Target, a SAM-dependent methyltransferase from Actinomycetes: MRIFARGTQFLDCGSGLPTAENVHQVAQRVNPESKVGYVDNDPVITARGRTLLEENELNRYVEGDIFNPRSILDNETVRTHLDWHQPIALSQVATLHHHKGERSAPAEVMREYIDALPRGSYVIISHLLDPESEDTAVMRELEEAVARGSLGGATWRTRTEIEELFDGLEMVEPGITELVRWWPDGPQLKPLTVAHRIIAGEIGRKL

Starting binder, a 112-residue nanobody: EVQLVESGGGLVQAGGSLRLSCVASGIGFELLAMAWYRQPPGNERDWVATILLSLKEYADSVKGRFTVSRDNAKNTLYLQMNSLEPEDTATYYCWDMLRAIWGQGTLVTVSS

In the starting complex, the nanobody's CDR2 lay against helical target residues including V138, L142, V146, V194 and A195. CDR3 reached the target's A94, H196 and I199, while framework residues met the loop around P187. Numbering is sequential along each chain, with no antibody scheme. All structures were modelled, and all binding outcomes are predictions drawn from those models.

## Step 1: W95L+L98Y

In CDR3, W95 had rested on the target's P187. L98 had touched the target's A94 and I199, with a backbone hydrogen bond to S126. The two changes produced essentially unaltered predicted binding, and the starting sequence remained the parent.

L95 met the target's W183 instead, while Y98 kept A94 and I199, added H97 and lost the hydrogen bond. Gains and losses may have cancelled out.

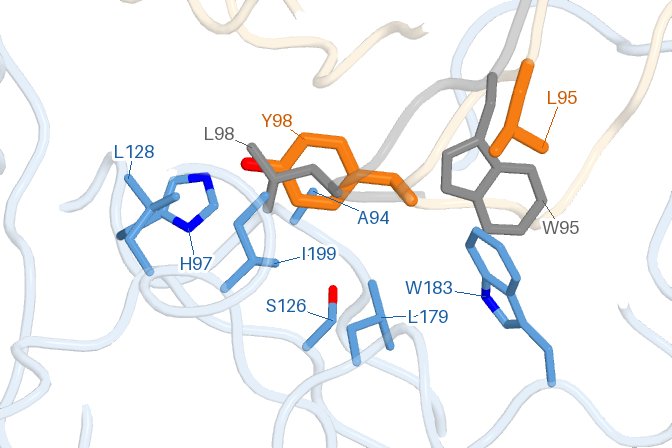
L98Y+W95L near target A94, H97, W183 and I199, with old side chains gray, new ones orange and target residues blue. Each close-up shows one of several predicted models, with close polar atoms joined by dashes; only those that persist from model to model count as bonds in the text.

## Step 2: S54T+M97G

S54 in CDR2 had only grazed the target's L142, whereas M97 in CDR3 had lain against A195, H196 and I199. Under this variant, interaction was predicted to be disfavoured, and the parent sequence was kept.

T54 remained peripheral, and G97 lost methionine's contacts. Stripping a side chain from a largely nonpolar patch was the likelier cost.

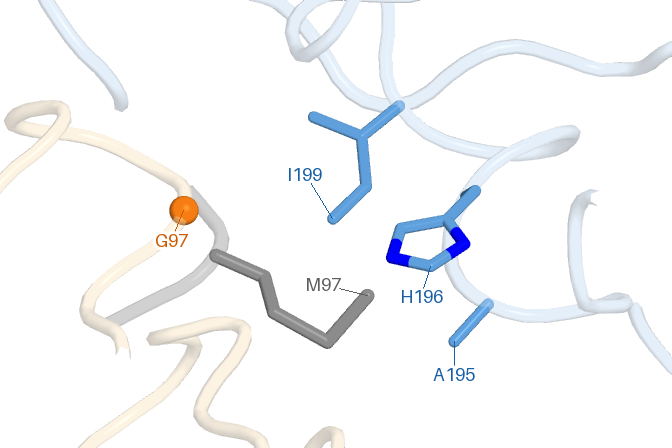
M97G beside target A195, H196 and I199.

## Step 3: F29Y+A33E

In CDR1, F29 had made no lasting target contact, and A33 had brushed the target's I199. With F29Y+A33E, the binder was expected to bind more avidly, and this became the parent sequence.

The binder shifted its pose. Y29 skimmed the target's S150, and E33 lay against L142 and A195. The binder's G28 gained a backbone hydrogen bond to target S150, and E30 traded target H98 for G149. This reseating of CDR1 may explain the gain, though neither change was tested alone.

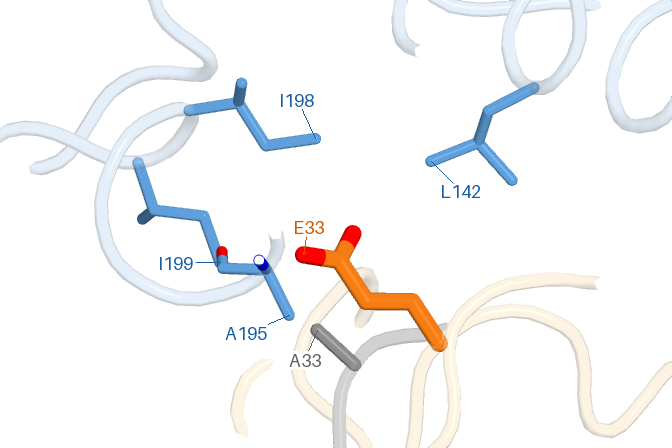
A33E among target L142, A195, I198 and I199.

## Step 4: E33F+L52I

E33 had contacted the target's L142 and A195, and L52 in CDR2 had sat on V194 and A195. The pair greatly weakened predicted affinity and was dropped.

The variant could not be placed reliably, so its contacts were unknown. Both positions faced target A195, where a ring and a side chain branching close to the backbone may have been hard to fit together.

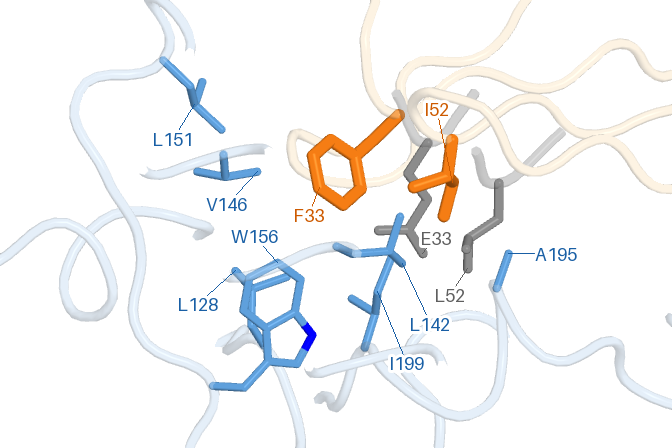
L52I+E33F with target L142, V146, A195 and I199.

## Step 5: L32F+L52S

L32 in CDR1 had nestled against the target's L142, A145 and V146, and L52 had covered V194 and A195. In the model, these changes made the binder bind far worse, so the parent sequence stood.

No dependable complex emerged. A small, polar serine would cover the nonpolar surface poorly, and phenylalanine might crowd the helix, but the effects could not be separated.

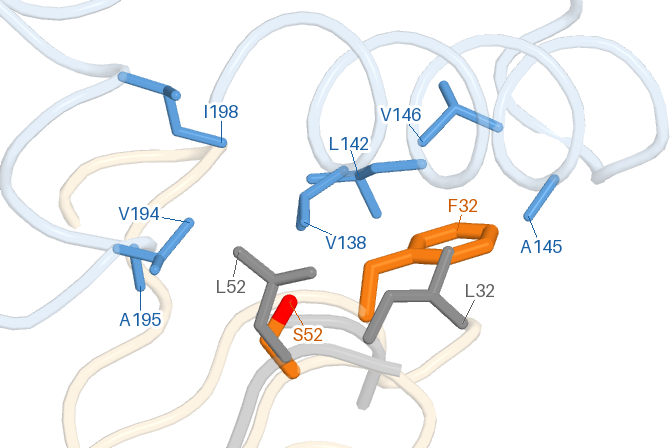
L32F+L52S near target L142, A145, V146, V194 and A195.

## Step 6: L32I+L55W

L32 had touched the target's L142, A145 and V146, while L55 in CDR2 had no persistent partner in this parent. The result was much weaker predicted binding, and neither change was kept.

The pose was again uncertain. Isoleucine's different branching might have spoiled the fit to the helix, or tryptophan might have been too large for the rim of the interface.

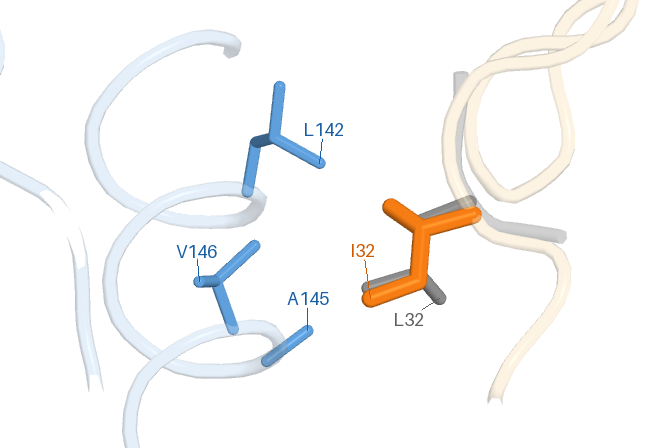
L32I facing target L142, A145 and V146.

## Step 7: E30D+M97F

E30 in CDR1 had touched the target's G149 and S150, hydrogen bonding to the serine's side chain and backbone. M97 had contacted target A195, H196 and I199. The modelled interaction was favoured under this variant, which became the parent sequence.

D30 kept the hydrogen bonds, and F97 lay against the target's A195 and H196. The binder's L98 gained contact with target L151 and a backbone hydrogen bond to H98. A shorter acid and a rigid ring may have settled their loops, although the credit belonged to the pair.

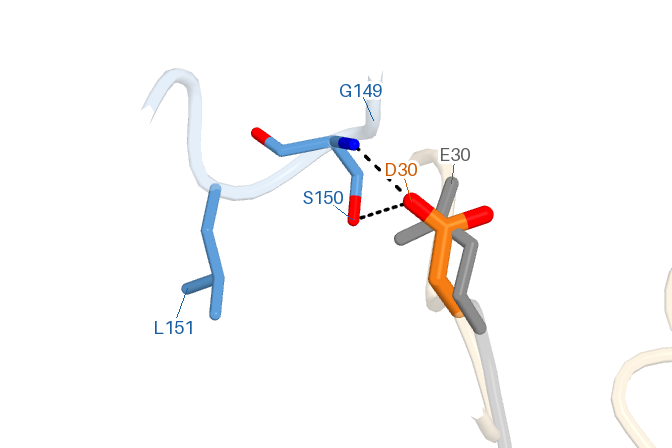
E30D beside target G149, S150 and L151.

## Step 8: D30N+L98K

D30 had hydrogen bonded to the target's S150. L98 had sat among target L128, V146, L151 and W156, its backbone bonded to H97 and H98. With these changes, the binder was expected to bind far less avidly, and the parent sequence was retained.

The model found no trustworthy pose. Burying lysine's charge in a hydrophobic pocket was a plausible cause, though removing the charge at position 30 may also have mattered.

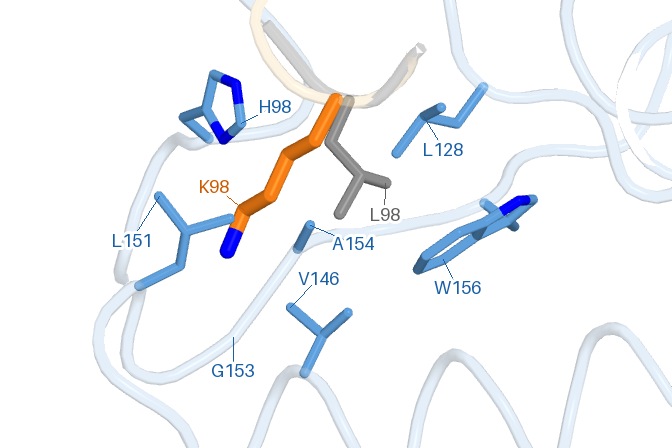
L98K, with the variant laid onto the parent's pose, near target L128, V146, L151 and W156.

## Step 9: L32F+T50H

L32 had rested on the target's L142, A145 and V146, and T50 in CDR2 had lightly touched T193, A195 and H196. The combination weakened predicted affinity and was set aside.

F32 kept leucine's partners and added target G149, and H50 hydrogen bonded to target T193. However, the binder's L52 lost target V194, and its E44 lost target D185. The bulkier residues may have displaced their neighbours, so new contacts brought no net benefit.

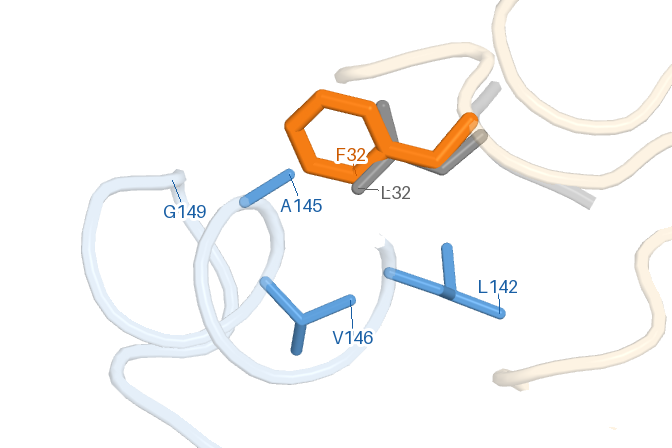
L32F against target L142, A145, V146 and G149.

## Step 10: G28T+E57Y

G28 in CDR1 had bonded through its backbone to the target's S150. E57 in CDR2 had touched target T193 and hydrogen bonded to the backbone of V194. The changes left the binder predicted to bind about the same, and the parent sequence stayed.

T28 preserved the backbone bond, which needs no particular side chain. Y57 still met target T193 but lost the bond to V194, suggesting that this bond was dispensable or compensated.

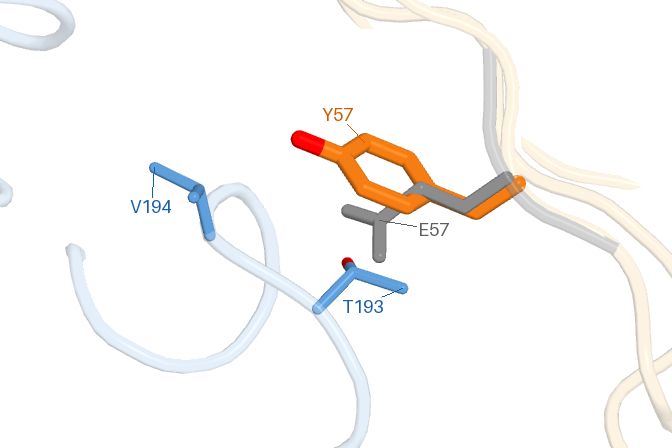
E57Y next to target T193 and V194.

## Step 11: I27N+L98V

I27 in CDR1 had no regular target contact, while L98 had occupied the pocket of target L128, V146, L151 and W156. This pair produced weaker computed binding and was not carried forward.

N27 only skimmed the target's S150. Of the pocket residues, V98 reached just W156, and it lost the backbone bond to target H98. Valine was probably too short.

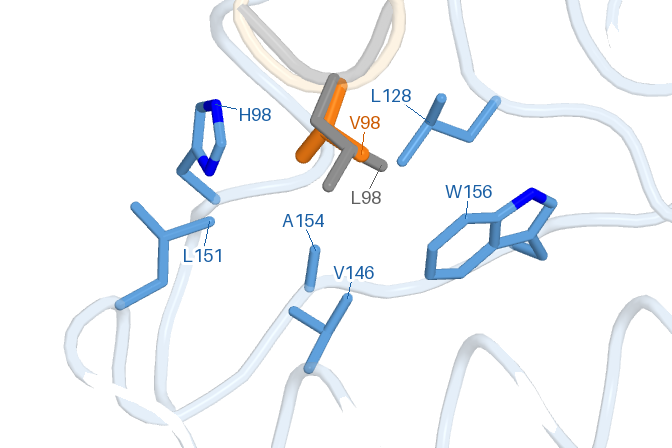
L98V amid target H98, L128, V146, L151 and W156.

## Step 12: D30E+E33F

D30 had engaged the target's G149 and S150, and E33 had touched L142 and A195. Interaction was predicted to be disfavoured, leaving the parent sequence unchanged.

F33 added target I198 and I199, but E30 lost steady contact and the binder's L52 lost target V194. Since glutamate at 30 had bonded to target S150 in an earlier parent, the ring at 33 may have pushed CDR1 out of place.

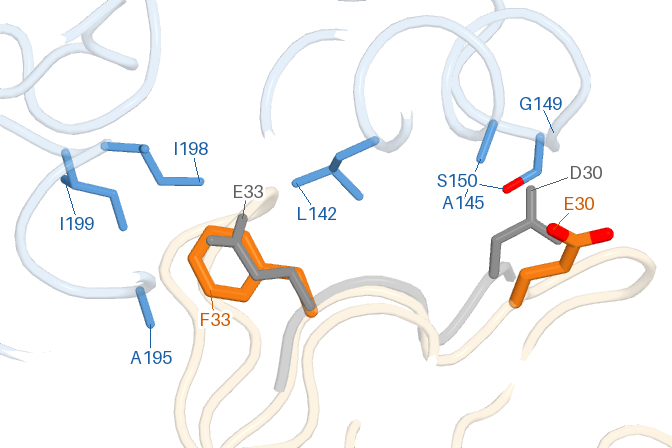
E33F+D30E near target L142, G149, S150, A195, I198 and I199.

## Step 13: E33V+F97M

E33 had lain against the target's L142 and A195, and F97 against A195 and H196. With both changed, the binder was expected to bind much less avidly, and the variant was discarded.

The pose moved. V33 met target I199, M97 met H196 and I199, and neither held A195. The binder's G28 also lost its bond to target S150. Methionine had served in earlier parents, so valine or the combination probably unseated CDR1.

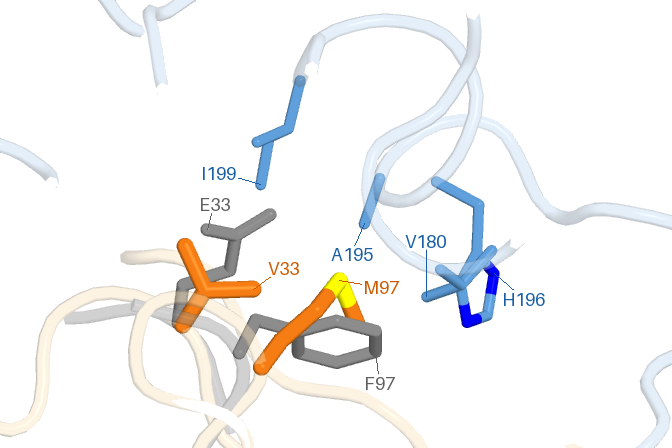
F97M+E33V, with the parent laid onto the variant's pose, near target V180, A195, H196 and I199.

## Step 14: E33A+R99F

E33 had contacted the target's L142 and A195, and R99 in CDR3 had leaned on L151. The pair improved predicted affinity and became the parent sequence.

A33 only brushed target L142, while F99 lay against H98 and L151. The binder's L98 gave up target L151, and its W95 gained target L179. A ring plausibly suited the histidine and leucine better than arginine had, and alanine may have spared the cost of a charge on a nonpolar surface.

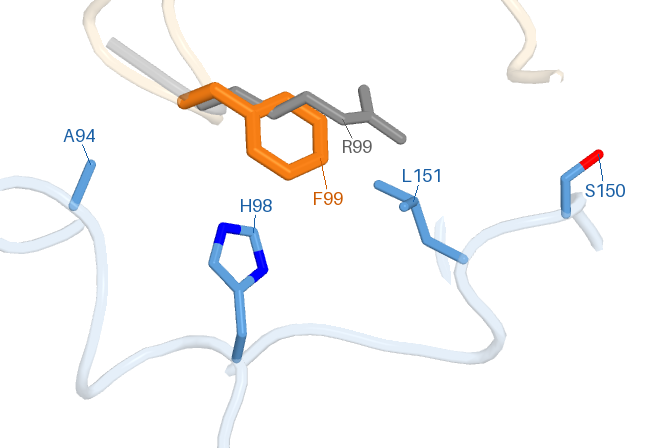
R99F beside target A94, H98, S150 and L151.

## Step 15: G28A+L98V

G28 had been in slight contact with the target's S150. L98 had touched target L128 and W156, with backbone bonds to H97 and H98. These changes made the binder bind worse in the model, and the parent sequence was kept.

A28 gained contact with target S150 and L151, but V98 retained only the bond to target H97. As in step 11, shortening the leucine seemed the likely cost.

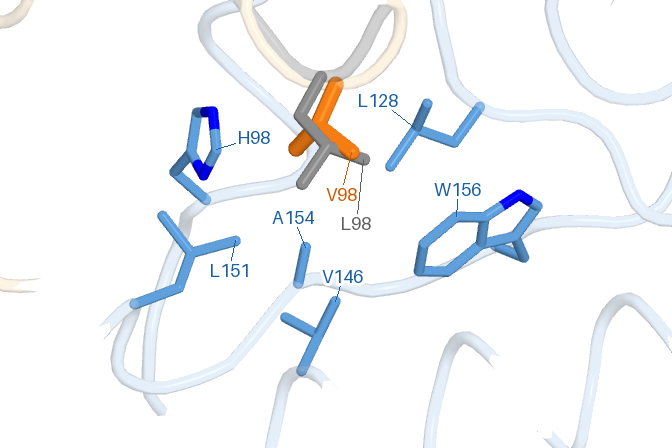
L98V among target H98, L128, V146, L151 and W156.

## The resulting design

The best design came from step 14: EVQLVESGGGLVQAGGSLRLSCVASGIGYDLLAMAWYRQPPGNERDWVATILLSLKEYADSVKGRFTVSRDNAKNTLYLQMNSLEPEDTATYYCWDFLFAIWGQGTLVTVSS

It carried F29Y+E30D+M97F+R99F, with position 33 back at alanine. It was predicted to bind far better than the starting sequence, with a confidently modelled interface.

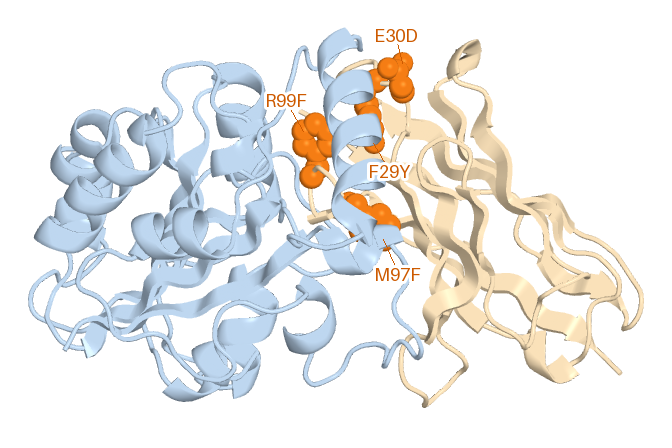
The whole final complex, with the target pale blue, the binder pale orange and side chains that differ from the start as orange spheres.

## What the target wanted

The predictions favoured a mostly hydrophobic interface carried by CDR3 and flanking leucines. Leucine at binder position 98 reached target L128 and W156 while its backbone bonded to H97 and H98. Phenylalanine at 97 covered target A195, H196 and I199, and phenylalanine at 99 met H98 and L151. The binder's L32 fitted the target helix at L142, A145 and V146, and L52 bridged V138, L142, V194 and A195. Framework residues Y37 and W47 added aromatic contacts around target H196.

Alanine or glutamate was favoured at binder position 33. Aspartate at 30 accompanied a predicted gain, though its bonds to target S150 were not a feature of the final interface. Threonine at 28 and tyrosine at 57 were tolerated together.

The predictions argued against valine or lysine at 98, glycine at 97, phenylalanine or valine at 33, and the replacements tried for L32 and L52. Because every step paired two changes, these preferences remain inferences about individual positions.